The site on this EfeO-type cupredoxin-like domain-containing protein posed a mixed chemical problem. A cluster of glutamates lay beside valines, leucines and a histidine-bearing loop, so a binder had to cover nonpolar surface without stranding the neighbouring carboxylates. Every statement about binding here came from a prediction, and the structures too were computed rather than measured.

Target sequence: MFKTLAPCVMLVLLAACGKQGAAPAAVATAPAIPVVNVGVNDEACEPMQLTVKRGKTQFLIKNNSARAVEWEILKGVYVVEERENIAPGFSQKLTAKLEPGKYEMTCGLLSNPHGVLIVE

Starting minibinder: SELESLLQEAEYLQQNVQEQAAYNRRGEAAQAAAAGGPSPAQAARNRRLRRMMRQRQRFIREFETKEREMLASGSGSPEELAEMRRILRLLRQ

Co-folded model of the target and the binder:
Amino acid sequence: MFKTLAPCVMLVLLAACGKQGAAPAAVATAPAIPVVNVGVNDEACEPMQLTVKRGKTQFLIKNNSARAVEWEILKGVYVVEERENIAPGFSQKLTAKLEPGKYEMTCGLLSNPHGVLIVE
Amino acid sequence: SELESLLQEAEYLQQNVQEQAAYNRRGEAAQAAAAGGPSPAQAARNRRLRRMMRQRQRFIREFETKEREMLASGSGSPEELAEMRRILRLLRQ
Repeated sequence: MFKTLAPCVMLVLLAACGKQGAAPAAVATAPAIPVVNVGVNDEACEPMQLTVKRGKTQFLIKNNSARAVEWEILKGVYVVEERENIAPGFSQKLTAKLEPGKYEMTCGLLSNPHGVLIVE
Repeated sequence: SELESLLQEAEYLQQNVQEQAAYNRRGEAAQAAAAGGPSPAQAARNRRLRRMMRQRQRFIREFETKEREMLASGSGSPEELAEMRRILRLLRQ
């Protein structure tokens, strides 16, 4: 009749299995979208060169200048993604899905030097 | 070729910029007789012209870069270089 209690006791000791199963399950999630900070001052991007992995990247674009600025990701003459009218002192978010290659960044004003964005 | 296509696109853009600018100047002259800032329609036309001029600047930068590369490497035909220089002058008007 009580022959099953011994197996149950051994299974209770396997409650340590539940504790071992409490390992961080977050490993199973897809990686969070990488976040990259970009500053735009009166003359340039901060930094003037970025390297990111292929796929989605969230750019946090902060206007460190005294005027409204824009930030663009360029492939040749074509705008891939952009944010316009970023007010002085404000930040905007831009999530872009990018294929590998060399891109440029518009850094506030069209007259400013372009930054480089390398996607691997 | 990709360069030929870009040069044609840039030339067409410049024609459209000049047409839009002339159109906007007529509206500004009419508005100058009235107090206040631009109407919503004039403001929209001004935004459109600025967008086109930004695209023109992107072409200028691209062609200036290509010119420097061609001169540094000795690549490209004299005909390609001459046409690119003609388009650059046109875009800078």

The 93-residue binder met the target mainly through helix 2, with one hydrogen bond from helix 1. Each design was made from, and compared with, the best so far, called the parent.

## Design 1: R61H

Binder R61, on helix 2, lay against target H114 and hydrogen-bonded to it. Histidine here was expected to reduce affinity. No reliable pose emerged, so the cause remained unclear.

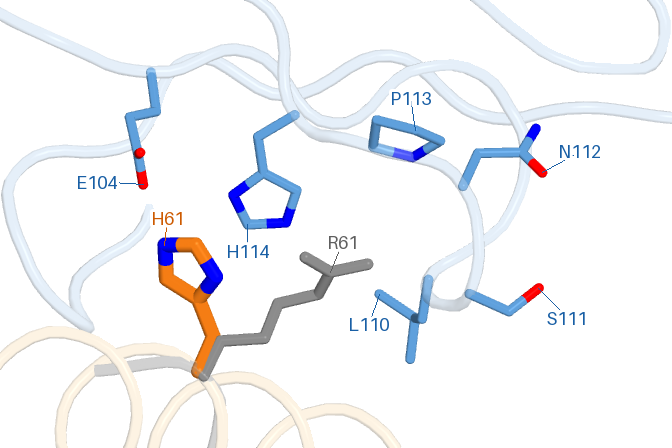
R61H laid onto the parent's pose near target H114, with the old side chain gray, the new one orange and target residues blue. In every panel, a dashed line is a polar contact in that particular model; the description keeps to bonds found in a majority of the models.

## Design 2: R61T

Threonine next replaced the same arginine beside target H114. Predicted affinity fell sharply. The binder could not be placed with confidence, but a short, branched side chain plausibly failed to reach the target loop.

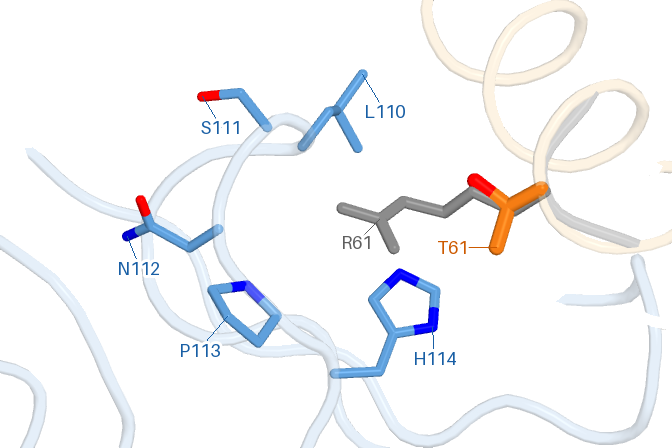
R61T laid onto the parent's pose beside target L110 through H114.

## Design 3: R54H

On helix 2, binder R54 formed salt bridges with target E70 and E84 and leaned on L110. Its replacement by histidine was expected to reduce affinity greatly. The geometry was uncertain, though a shorter, mostly neutral ring would be a poor partner for two carboxylates.

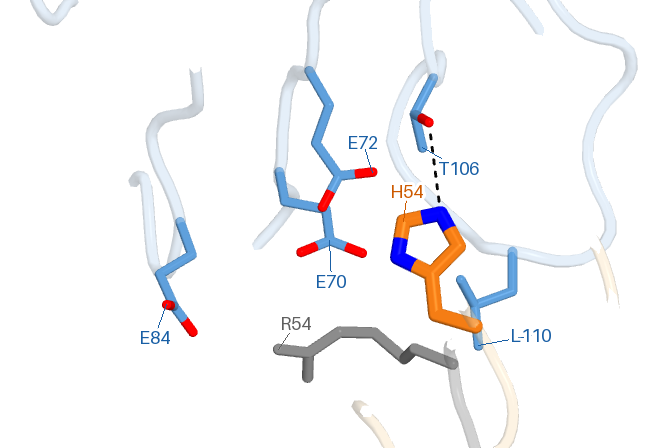
R54H near target E70, E72, E84 and L110.

## Design 4: E62F

Binder E62, a helix 2 residue resting against target V77, became phenylalanine. This was expected to enhance affinity, and the design became the parent. The ring covered target G76 as well as V77, probably suiting that nonpolar patch better while removing a negative charge near an acidic surface.

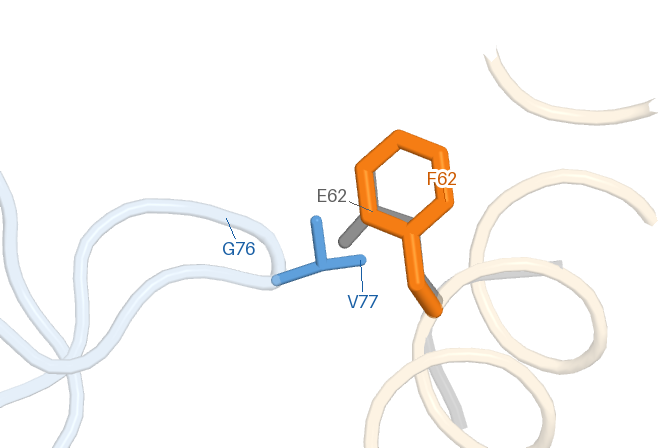
E62F beside target G76 and V77.

## Design 5: F59Q

Binder F59, one helical turn away, also touched target V77. With glutamine there, expected affinity dropped steeply. No dependable pose was found; a polar amide presumably could not supply the ring's hydrophobic packing.

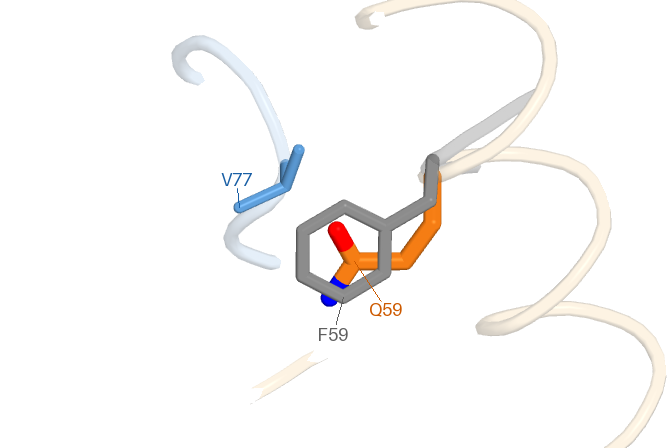
F59Q next to target V77.

## Design 6: F62Y

Tyrosine added a hydroxyl to binder F62, the ring covering target G76 and V77. Affinity was expected to stay about the same, and the parent kept phenylalanine. Both contacts persisted, suggesting that the ring did the work and the hydroxyl mattered little.

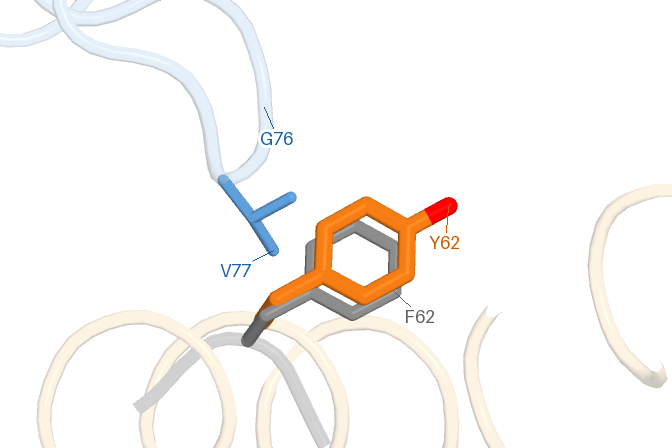
F62Y beside target G76 and V77.

## Design 7: R54M

In this parent, binder R54 paired with target E84 and touched L110. Methionine in its place was expected to reduce affinity. It retained the leucine contact but lost the salt bridge, which pointed to a contribution from the charge itself.

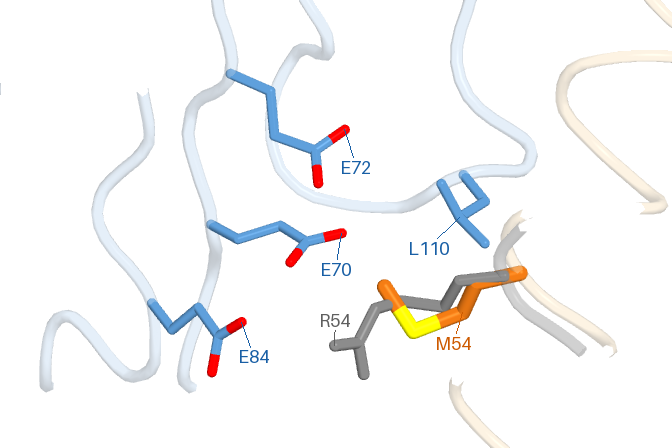
R54M among target E70, E72, E84 and L110.

## Design 8: R58K

Binder R58, central to the contact face of helix 2, formed a salt bridge with target E72 and lay across V77 and V79. Changing it to lysine was expected to reduce affinity severely. The pose was unreliable, but since lysine preserved the charge, arginine's reach or its flat guanidinium group probably mattered.

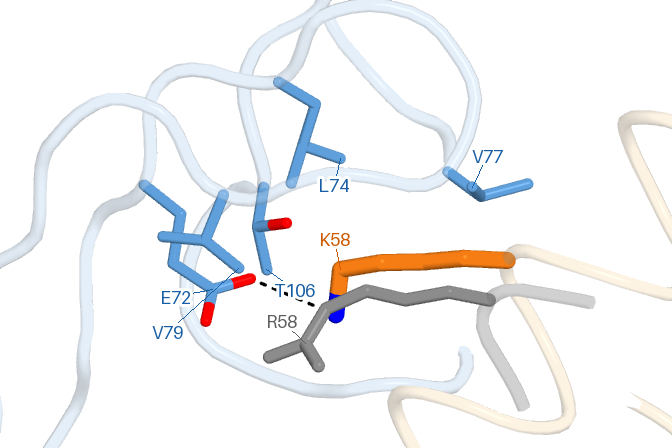
R58K near target E72, V77 and V79.

## Design 9: F59L

Leucine took the place of binder F59, against target V77. A large loss of affinity was predicted, and no convincing complex resulted. Taken with the glutamine result, this suggested a need for phenylalanine's size or shape, beyond simple hydrophobicity.

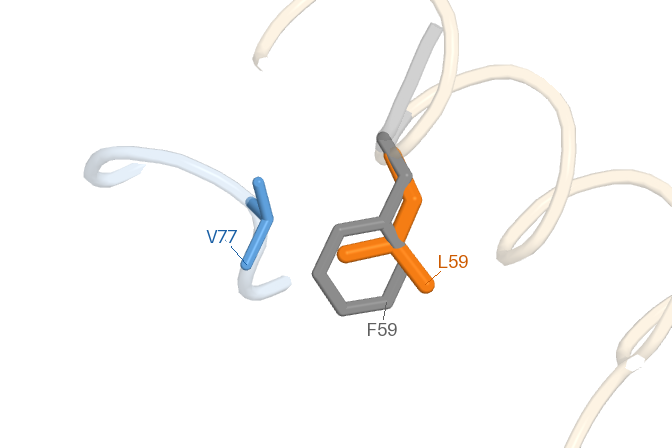
F59L next to target V77.

## Design 10: E9Q/F59W

Binder E9, on helix 1 and hydrogen-bonded to target Y78, became glutamine, while F59, on target V77, became tryptophan. Together they were expected to reduce affinity greatly, and the binding mode was left uncertain. The larger ring may have fitted badly or the hydrogen bond may have suffered, but neither replacement was tested alone.

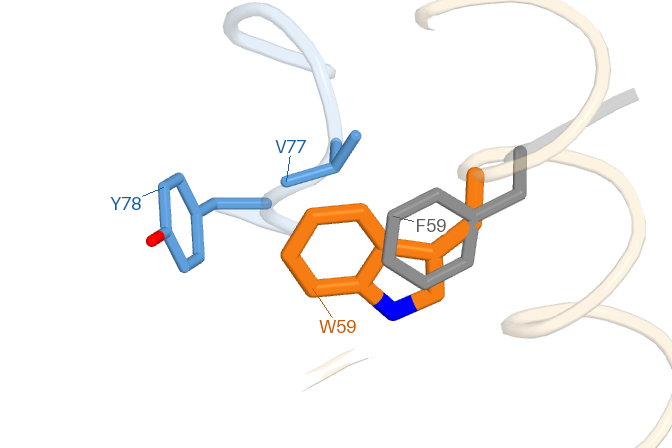
F59W near target V77 and Y78.

## Design 11: Q57W/R58E

On helix 2, tryptophan replaced binder Q57, which touched target L110, and glutamate replaced R58, the partner of target E72, V77 and V79. Expected affinity was far below the parent's. There was no trustworthy pose. Repulsion from target E72 was a likely contributor, although the tryptophan's share could not be separated.

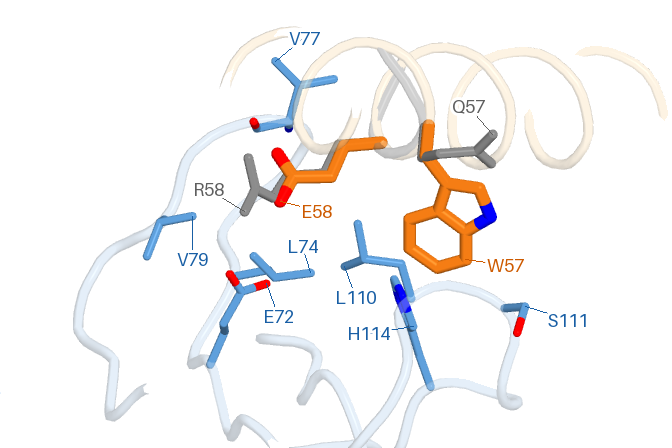
Q57W/R58E laid onto the parent's pose near target E72, V77, V79 and L110.

## Design 12: R58Q

Binder R58 alone, in contact with target E72, V77 and V79, was changed to glutamine. This too was expected to reduce affinity sharply. The new contacts could not be established, but a shorter, neutral amide could form no salt bridge and probably covered the valines less well.

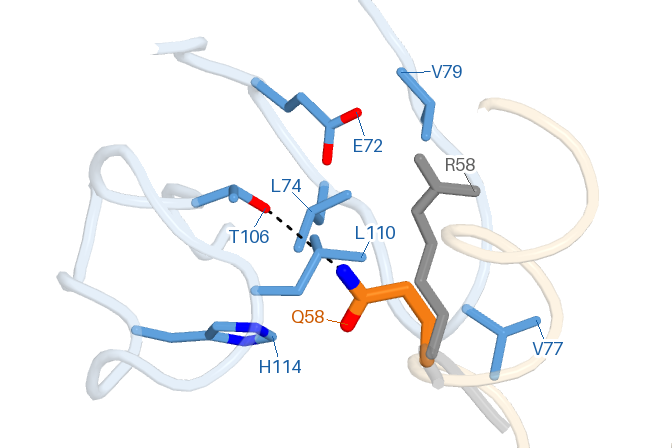
R58Q near target E72, V77 and V79.

## Design 13: R61H

Histidine again replaced binder R61, which in the F62 parent lay on target H114 and hydrogen-bonded to it and to the backbone of L110 and N112. This time the replacement was expected to enhance affinity, and it was carried forward.

Binder H61 rested on target H114 and kept the backbone bond to L110. Only E62F distinguished this design from design 1, so F62 may have steadied the helix enough for a compact ring to fit the loop. The contacts alone did not explain the reversal.

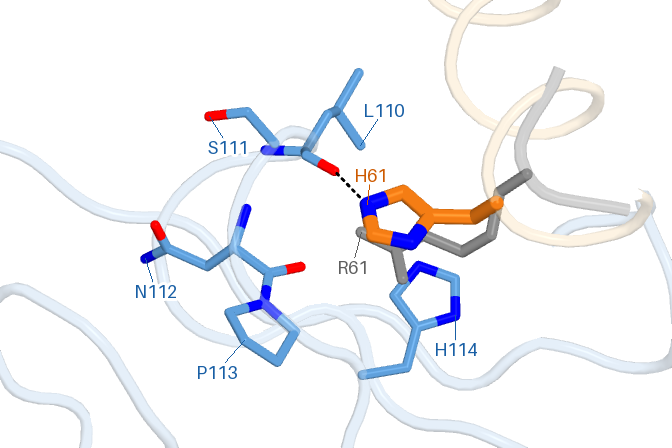
R61H beside target L110, N112 and H114.

## Design 14: Y23E

Binder Y23, on helix 1, had no persistent contact with the target. Glutamate there was expected to enhance affinity, giving a new parent. E23 made no lasting contact either, so the interface offered no explanation.

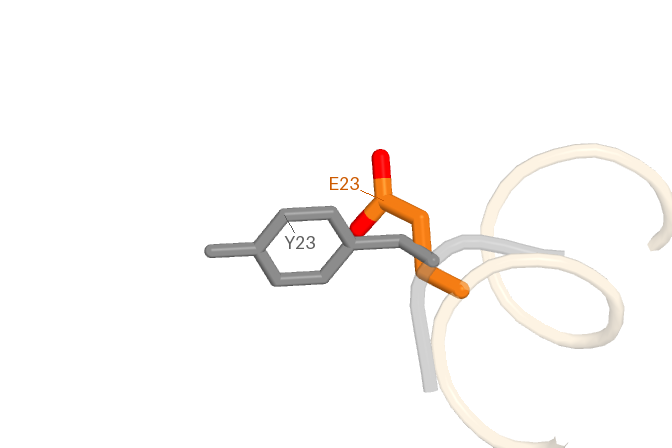
Y23E on the binder, with no target residue near enough to be drawn.

## Design 15: R58K

Lysine was tried again for binder R58, which now paired with target E72 and touched V79. Once more, predicted affinity fell steeply. K58 kept the salt bridge and contacted target L74, V77 and V79, but binder H61 traded its backbone bonds to target L110 and N112 for a bond to H114. Arginine may therefore have helped position the helix against the loop.

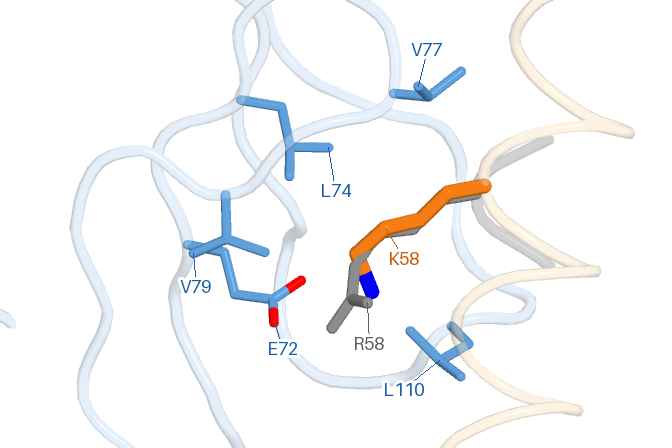
R58K among target E72, L74, V77 and V79.

## Design 16: R54P

Proline replaced binder R54, by now bridging target E70, E72 and E84 while touching L110. The change was expected to reduce affinity greatly. Only the leucine contact survived. Loss of the charge was a likely cause, as with histidine and methionine, and proline may also have distorted the helix.

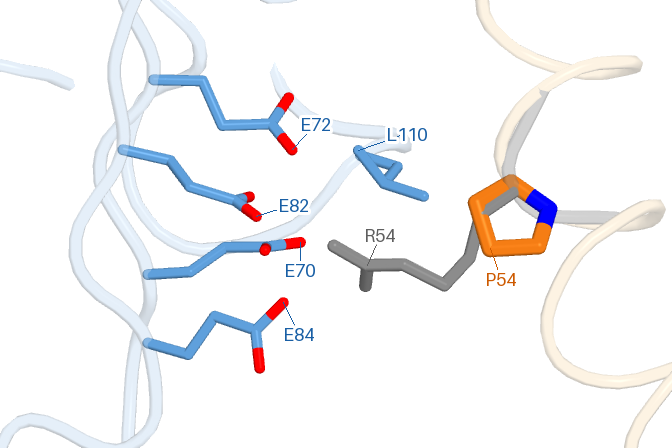
R54P near target E70, E72, E84 and L110.

## Design 17: H61N

Binder H61, lying on target H114 and bonded to the backbone of L110 and N112, became asparagine. A large reduction in affinity was expected. N61 touched and hydrogen-bonded to target H114 but lost both backbone bonds. Like threonine, it was perhaps too small to engage the loop fully.

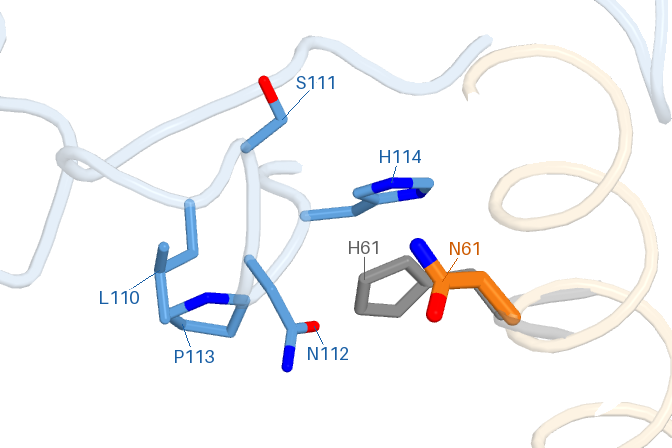
H61N beside target L110, N112 and H114.

## Design 18: Q57V/H61Y

Valine replaced binder Q57, against target L110, and tyrosine replaced H61, which touched target H114 and bonded to the backbone of L110 and N112. The pair was expected to enhance affinity and was kept.

V57 stayed on target L110, while Y61 spread over target P113 and H114 and hydrogen-bonded to the H114 backbone. Elsewhere, binder E9 gained packing against target Y78, and binder R50 and R54 gained salt bridges to target E84 and E82, respectively. Better nonpolar coverage may have seated the whole binder more closely, but neither replacement could be credited alone.

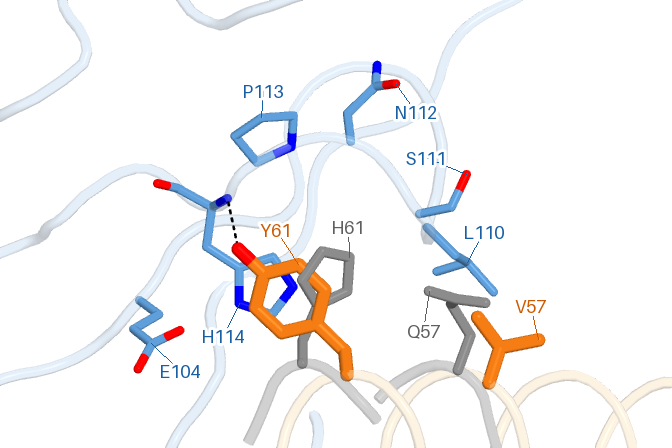
Q57V/H61Y near target L110, P113 and H114.

## What the predictions favored

Design 18 was the best overall. It carried Y23E/Q57V/R61Y/E62F relative to the start, had a confidently modelled interface, and was expected to bind far more tightly.

Final sequence: SELESLLQEAEYLQQNVQEQAAENRRGEAAQAAAAGGPSPAQAARNRRLRRMMRQRVRFIYFFETKEREMLASGSGSPEELAEMRRILRLLRQ

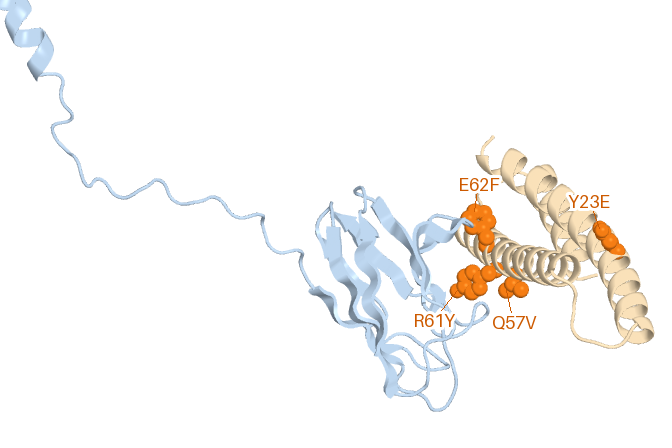
The whole final complex, with the target pale blue, the binder pale orange and side chains that differ from the start as orange spheres.

The predictions favored a helix presenting arginines to the target's glutamates and rings to the adjoining loops. Binder R54 engaged the acidic cluster, joined by R50, while R58 linked target E72 to the valine patch. Beside target V77, binder position 59 did best with phenylalanine, and position 62 accepted phenylalanine or tyrosine. With F62 present, position 61 favored a ring able to lie on target H114 and bond to the loop backbone, the best combination being Y61 with V57. Binder E9 and Q55 supplied hydrogen bonds to target Y78 and the V77 backbone, though their individual importance was untested.

The replacements to avoid, by these predictions, were any that removed arginine at 54 or 58, even lysine at 58, along with glutamine or leucine at 59 and small polar side chains at 61.